Client: The target is a YopX family protein from Bacillus, possibly just one domain of it, and the binder is a nanobody.

Target sequence: MFVRAWDGVGMYSPILSFSETGKMLVFRSRDEFIQGIDVNDPVMLDSGCRDKEGNILFEEDIIKYPNPFDGGYYVGVVKRVSTMFTIEFVGKGCSQAWDRYVKVGNTYQNNDLLEIL

Starting nanobody: QVQLVESGGGLVQAGGSLRLSCAASGNISSKYLIGWYRQTPGSQRELVATILRSDGSYAGNTNYVDSVKGRFTISGDNAKNTVYLQMSSLKPEDTAVYYCNLQQKGKYAYSLREYWGQGTQVTVSS

Computed backbone of the complex, before any changes:
């Protein structure tokens, strides 16, 4: 399972640790982990699903798939609901359709795709 | 129908500047995402810059690929349905065909329609 975090400027691979009370601690780098300097950056989980090109689909990734009727495309967002992952607006659990989904961005960097809906 | 017409490409020396234009016409919604992609032979089209337009004005929401931040600026002219890409400090790596792209709400819920221009060549010599 992979994880991704957003620092306000870009995506990075965080180091995760747990406190004595079981709270997840997020570190931006190995140096900050060694120094005990954690952050509150949002963390996104790997859904376990891949798009048609084999890209990891993380929480908050934006996918598209073709609308065969008018040459456009449908848009969806990977969300975690309890212990499962779903594609918001599609209402289905994550699927590994080889010829269906294409990752086109994420809600932190590409939210404007959702704003025109 | 939406039609996109690019202009402003050409040959320029490294360190130079160019301004690309994209004029949009046709059945354009009050909200759309418009901008520029670029492509070299054998590669997929890469996002360069986009700007959101809402209710006949630009909301100031711009997005740039990291490799052009600080060098390229996207802007729009509300009256003309035209966007511009001001390219400065050009590098040979910026050589590509630049395509205008417009995305707007499609007919169905959660759908978008996408339109492309024919492209304009930008060549940056070293």
């Amino acid at each position: 399972m992979f994880v991704r975090a957003w620092d306000g400027v870009g995506m990075y691979s965080p180091i995760l640790s747990f406190s004595e009370t079981g709270k997840m601690l997020v570190f931006r780098s190995r140096d900050e982990f060694i120094q005990g300097i954690d952050v509150n950056d949002p963390v996104m989980l790997d859904s376990g699903c891949r798009d048609k090109e084999g890209n990891i689909l993380f929480e908050e990734d934006i996918i598209k798939y073709p609308n065969p009727f008018d040459g456009g495309y449908y848009v969806g967002v990977v969300k975690r609901v309890s212990t499962m992952f779903t594609i918001e607006f599609v209402g289905k659990g994550c699927s590994q359709a080889w010829d269906r989904y294409v990752k086109v961005g994420n809600t932190y960097q590409n939210n404007d795709l959702l704003e025109i809906l | 129908q939406v039609q996109l017409v690019e202009s402003g490409g050409g040959l320029v020396q490294a360190g130079g500047s160019l301004r690309l234009s994209c004029a949009a016409s046709g059945n354009i919604s009050s909200k759309y995402l418009i901008g520029w992609y670029r492509q070299t032979p054998g590669s997929q089209r890469e996002l360069v810059a986009t700007i959101l337009r809402s209710d006949g004005s630009y909301a100031g929401n711009t997005n740039y690929v990291d490799s052009v931040k600080g060098r390229f600026t996207i802007s729009g002219d509300n009256a003309k349905n035209t966007v511009y890409l001001q390219m400065s400090s050009l590098k040979p790596e910026d050589t590509a065909v630049y395509y205008c792209n417009l995305q707007q709400k499609g007919k169905y819920a959660y759908s978008l329609r996408e339109y492309w221009g024919q492209g304009t060549q930008v060549t940056v010599s070293s």

Where is the site?

Consultant: It spans the target's strand residues around Y73 to V75, loop residues including D70, F89 and L117, and a helical stretch including D112 to I116. Numbering is sequential along each chain, with no antibody scheme. All structures and binding effects here are computed, not measured.

Client: The first trial is K105L, in CDR3. Does it compromise predicted binding relative to the starting design?

Consultant: Yes, severely. The binder's K105 rests against the target's L117, and with leucine no credible pose emerges. The lysine's charge or reach may matter near this acidic helix.

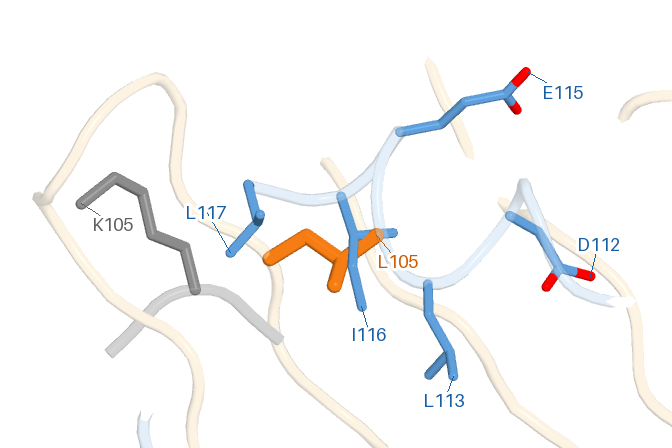
K105L laid onto the earlier pose near target E115, I116 and L117, with the old side chain gray, the new one orange and target residues blue. These views use one predicted model apiece and draw its polar contacts as dashes; the text follows the consensus of the predictions, so the two can differ.

Client: Claim: L52V, in CDR2, makes a better binder than the running best. Agree or disagree?

Consultant: Disagree; it's predicted to be about equal. Leucine lies against the target's E115, while the shorter valine meets D112, apparently an even trade.

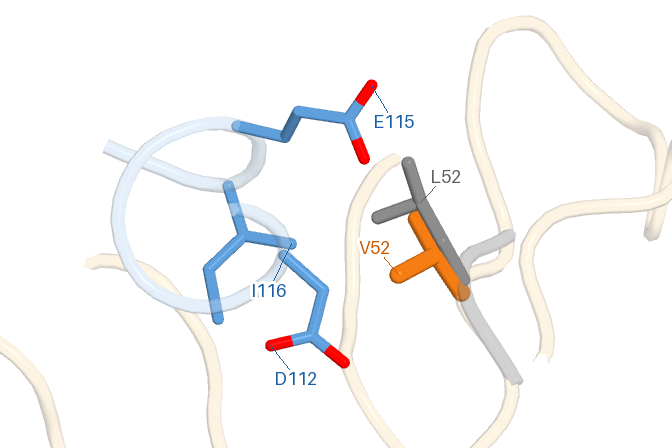
L52V with target D112, E115 and I116.

Client: What do Y108F, S111R and L112E, all in CDR3, do to affinity?

Consultant: They lower predicted affinity sharply, leaving no reliable pose. Originally, Y108 touches the target's D70 and Y74, S111 touches Y74, and L112 nestles among Y73, V75, I116 and L117. A charge in that greasy pocket is a plausible cost, but no mutation is isolated.

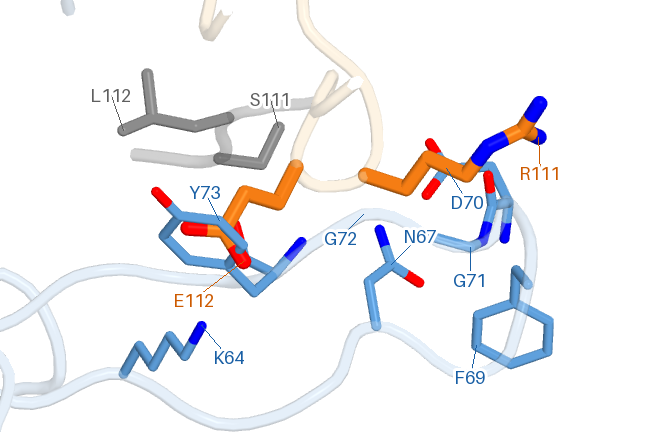
L112E and S111R laid onto the earlier pose near target N67, D70 and Y73.

Client: Were the binder to carry T50Y in CDR2, with Y108L and Y110V, how would it fare?

Consultant: Likely far worse than the running best. Y50 gains contact with the target's D112, V110 preserves the backbone bond to V75 and contact with F89, and L108 keeps Y74 but loses D70. Despite new hydrogen bonds elsewhere, the smaller CDR3 side chains may cover too little surface.

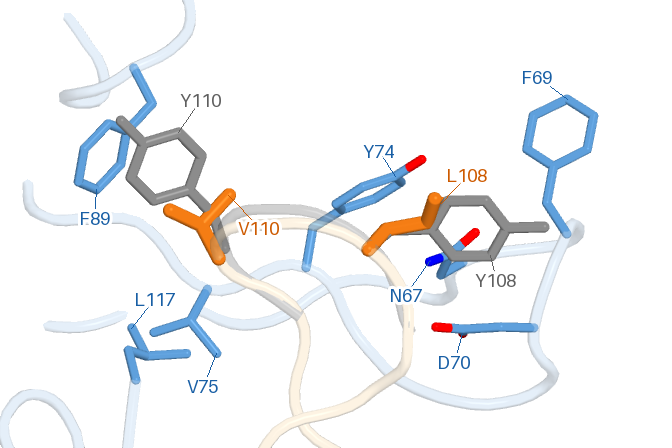
Y110V and Y108L with target D70, Y74, V75 and F89.

Client: Does G106S, in CDR3, compromise binding?

Consultant: No, it's a predicted improvement and becomes the running best. Glycine has no lasting contact, whereas serine hydrogen-bonds to the target's D70. That bond, and perhaps a stiffer loop, seems to outweigh the binder's Y108 leaving Y74.

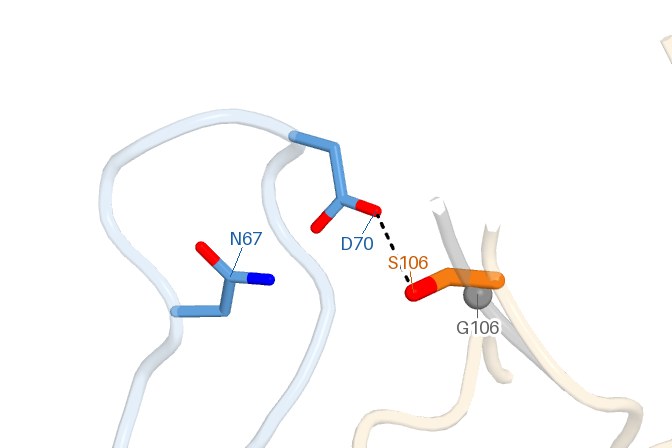
G106S with target N67 and D70.

Client: Claim: Q103F, Y108A and R113K, in CDR3, improve on the running best. Agree?

Consultant: Disagree; modelled binding is far worse. F103 trades a hydrogen bond to the target's Y73 for contact with the target's L113. Alanine gives up Y108's packing, now against F69 and D70, while K113 keeps arginine's bond to the D70 backbone. The losses at 103 and 108 are suspects, though blame can't be divided.

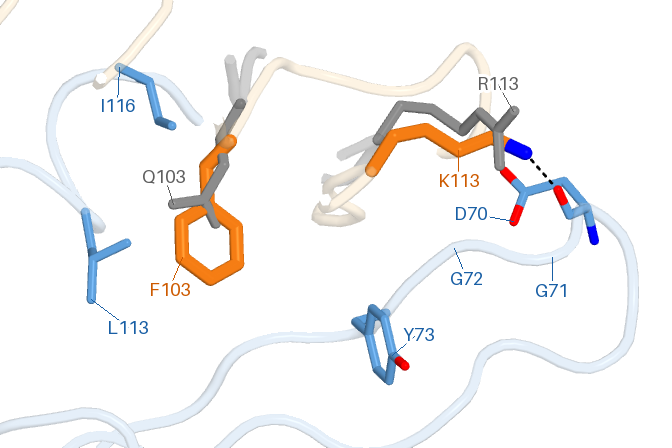
R113K and Q103F with target D70, Y73 and L113.

Client: What does K105R do to affinity?

Consultant: Nothing meaningful; predicted affinity holds steady, although the binder's K31 and N63 lose hydrogen bonds to the target's backbone. Arginine leans on the target's L117 as lysine does. Given leucine's result, a long, positive side chain seems to be what counts.

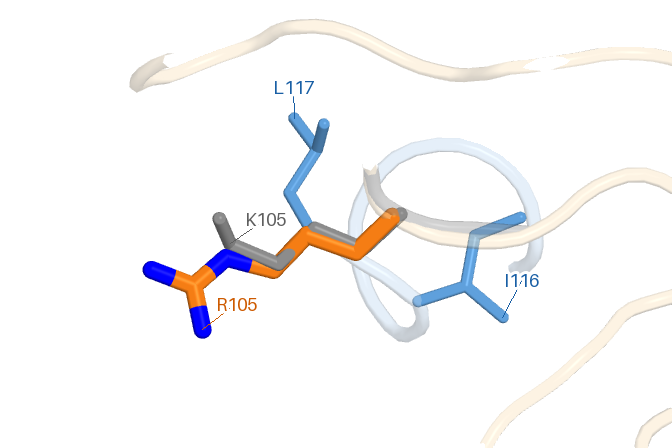
K105R with target I116 and L117.

Client: How would the binder fare with Y108S?

Consultant: Likely worse than the running best. Serine makes hydrogen bonds to the target's N67 and D70, but the ring's packing on F69 and D70 is gone. Exposed polar bonds compete with water and may not repay that loss.

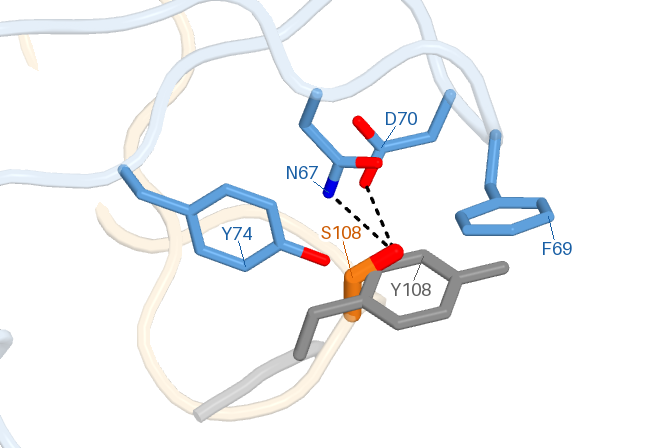
Y108S with target N67, F69 and D70.

Client: Does R113I compromise binding?

Consultant: No, it's predicted to match the running best. Isoleucine drops the hydrogen bond to the target's D70 backbone but still lies against that residue, suggesting that both bond and charge are dispensable.

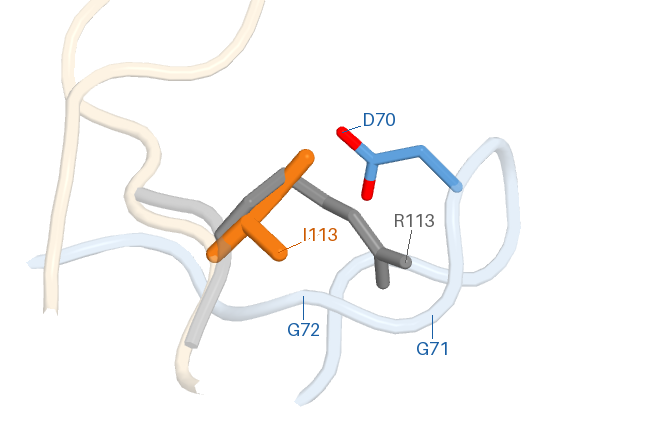
R113I with target D70, G71 and G72.

Client: Claim: L52R, S111D and R113E together make a better binder. Agree or disagree?

Consultant: Disagree; the prediction is far worse, with no dependable pose. In the running best, L52 touches the target's E115, S111 hydrogen-bonds to N67 and the Y73 backbone, and R113 meets D70. New acids near D70 could repel it, but these mutations aren't separated.

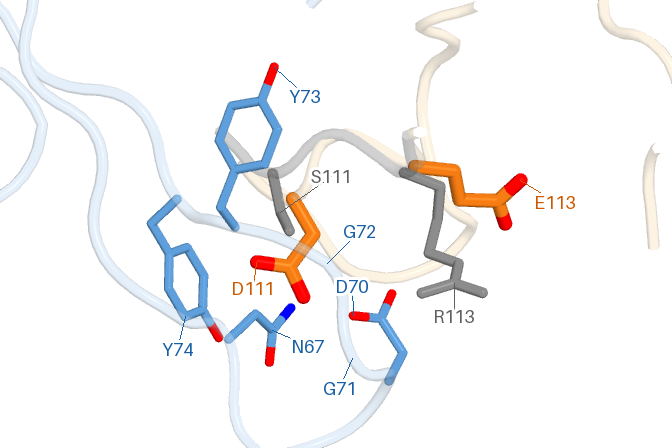
S111D and R113E laid onto the earlier pose near target N67, D70 and Y73.

Client: What do Y32F in CDR1, K107S in CDR3 and R113L do to affinity?

Consultant: They raise predicted affinity, and this becomes the running best. Position 32 only grazes the target's I116 before and after, and 107 makes no lasting contact either way. The binder's new L113 rests on D70 without arginine's hydrogen bond. These contacts don't explain the gain, and no single mutation can take credit.

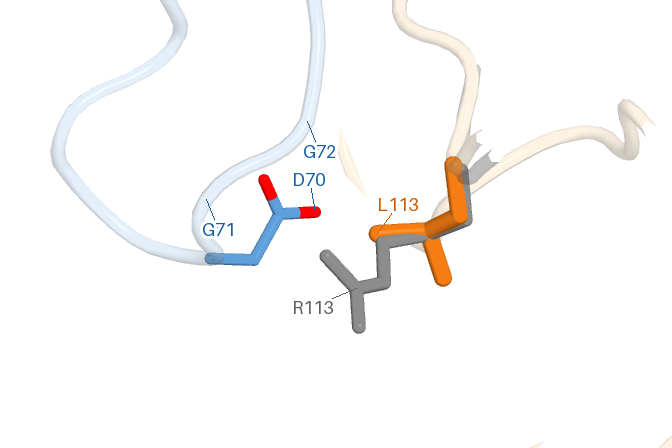
R113L with target D70, G71 and G72.

Client: Were the binder to carry Y108E, how would it fare?

Consultant: Likely worse than the running best. Glutamate hydrogen-bonds to the target's Y74 but abandons F69 and D70, and the binder's L52 slips off E115. As with serine, a polar bond seems a poor substitute for the ring.

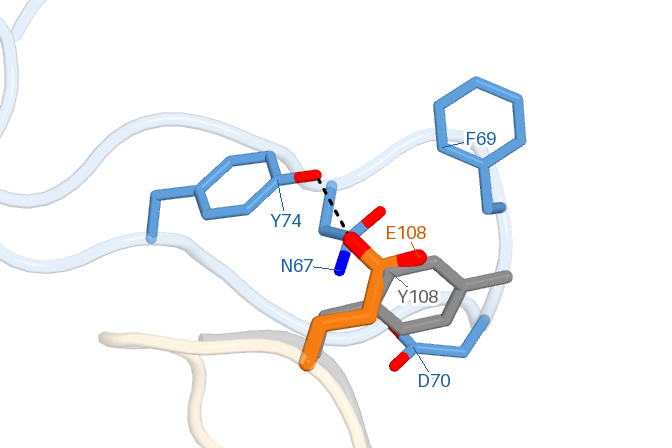
Y108E with target F69, D70 and Y74.

Client: Does L112I compromise binding?

Consultant: Yes, in the prediction it does. Isoleucine keeps the backbone bond to the target's Y73 and the contacts with V75, I116 and L117, even adding packing on Y73. The contacts show no cause; branching nearer the backbone may fit less comfortably.

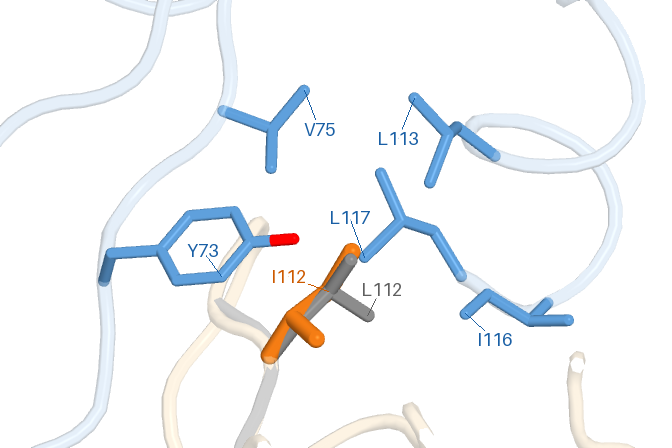
L112I with target Y73, V75, I116 and L117.

Client: Claim: F32L, Y110R and L113R beat the running best. Agree?

Consultant: Disagree; computed binding is worse. R110 keeps the target's V75 and F89 and adds a hydrogen bond to the E88 backbone. Position 32 still skims I116, and 113 still meets D70. The binder's L33 loses I116, which may contribute, but the cause is unresolved.

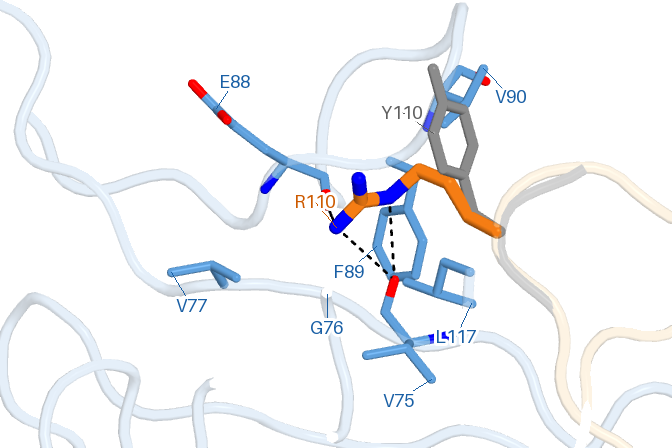
Y110R with target V75, E88 and F89.

Client: What do F32L, L52F and L113W do to affinity?

Consultant: They lower it in the model. F52 spreads from the target's E115 onto D112 and I116, W113 adds a hydrogen bond to the D70 backbone, and L32 remains at the fringe of I116. Extra contact brings no net benefit, perhaps because the rings crowd the site or F32 supports its own loop.

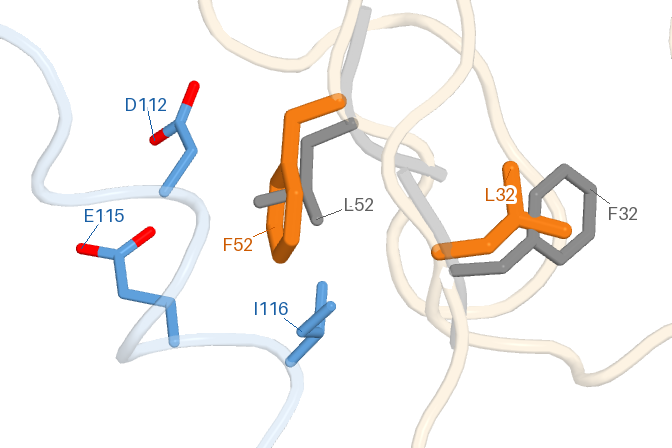
L52F and F32L with target D112, E115 and I116.

Client: How would the binder fare with S29N and F32V, in CDR1, plus Q103D?

Consultant: Likely worse than the running best. Position 29 stays clear of the target and 32 stays marginal. Q103 by now only brushes the target, whereas aspartate hydrogen-bonds to Y73. However, the binder's K31 and L52 both lose the target's E115, suggesting a looser hold on the helix that can't be traced to one mutation.

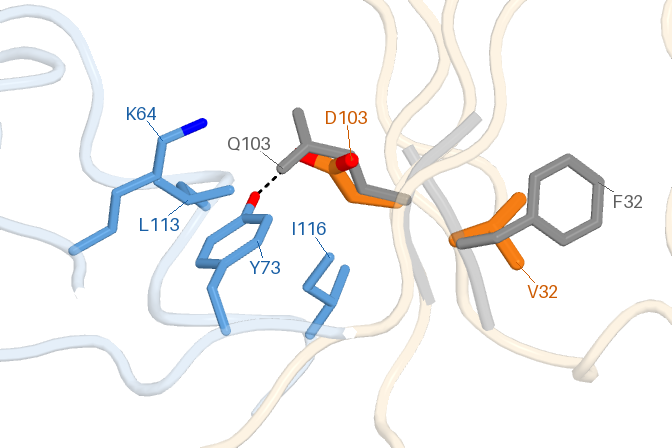
Q103D and F32V with target K64, Y73 and I116.

Client: Does S111M compromise binding?

Consultant: Yes, heavily, by prediction. Methionine touches the target's N67, D70 and G72 to Y74, but forfeits serine's hydrogen bonds to N67 and the Y73 backbone. The binder's K105, S106 and Y108 also lose their contacts with L117, D70 and F69, respectively, as though the bulk displaces CDR3.

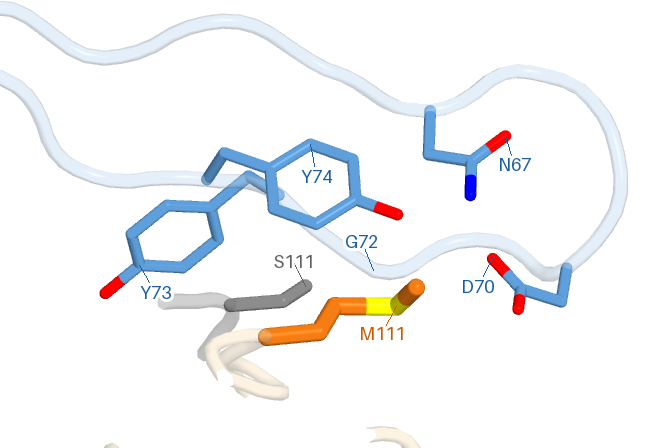
S111M with target N67, D70, Y73 and Y74.

Client: Claim: K31E, in CDR1, makes a better binder. Agree or disagree?

Consultant: Disagree; it's predicted to bind far worse, and no convincing pose remains. Lysine hydrogen-bonds to the target's E115 backbone and lies against I116. Glutamate can't donate that bond and is probably repelled by the acidic helix.

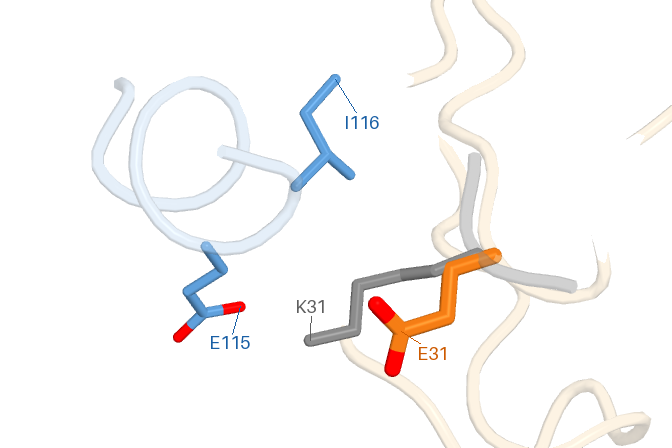
K31E laid onto the earlier pose near target E115 and I116.

Client: Which design is best overall?

Consultant: The one carrying Y32F, G106S, K107S and R113L. It is predicted to bind far better than the start, with moderate confidence in the interface.

Final nanobody: QVQLVESGGGLVQAGGSLRLSCAASGNISSKFLIGWYRQTPGSQRELVATILRSDGSYAGNTNYVDSVKGRFTISGDNAKNTVYLQMSSLKPEDTAVYYCNLQQKSSYAYSLLEYWGQGTQVTVSS

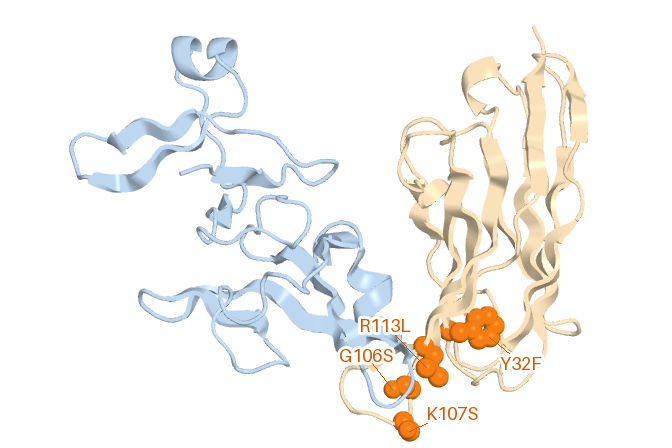
The whole final complex, with the target pale blue, the binder pale orange and side chains that differ from the start as orange spheres.

Client: So what does this target want from a binder?

Consultant: The predictions favor a CDR3 whose backbone pairs with the target's strand, Y110 with V75 and L112 with Y73. Leucine at 112 suits the hydrophobic patch of V75, I116 and L117. Serines at 106 and 111 supply compact hydrogen bonds to the target's D70 and N67, and tyrosine at 108 covers F69 and D70. The binder's Y110 also meets F89, and its E114 forms a salt bridge with K64, though neither is tested alone.

By the target's acidic helix, the predictions favor lysine at binder position 31 and lysine or arginine at 105, with L33 and L52 providing packing. There is some latitude, since 52 accepts valine and 113 accepts arginine, isoleucine or leucine.

They argue against an acid at 31, leucine at 105, bulk at 111, isoleucine at 112, and exchanging the ring at 108 for serine or glutamate. Added contacts tend not to pay in these models when they displace the existing ones.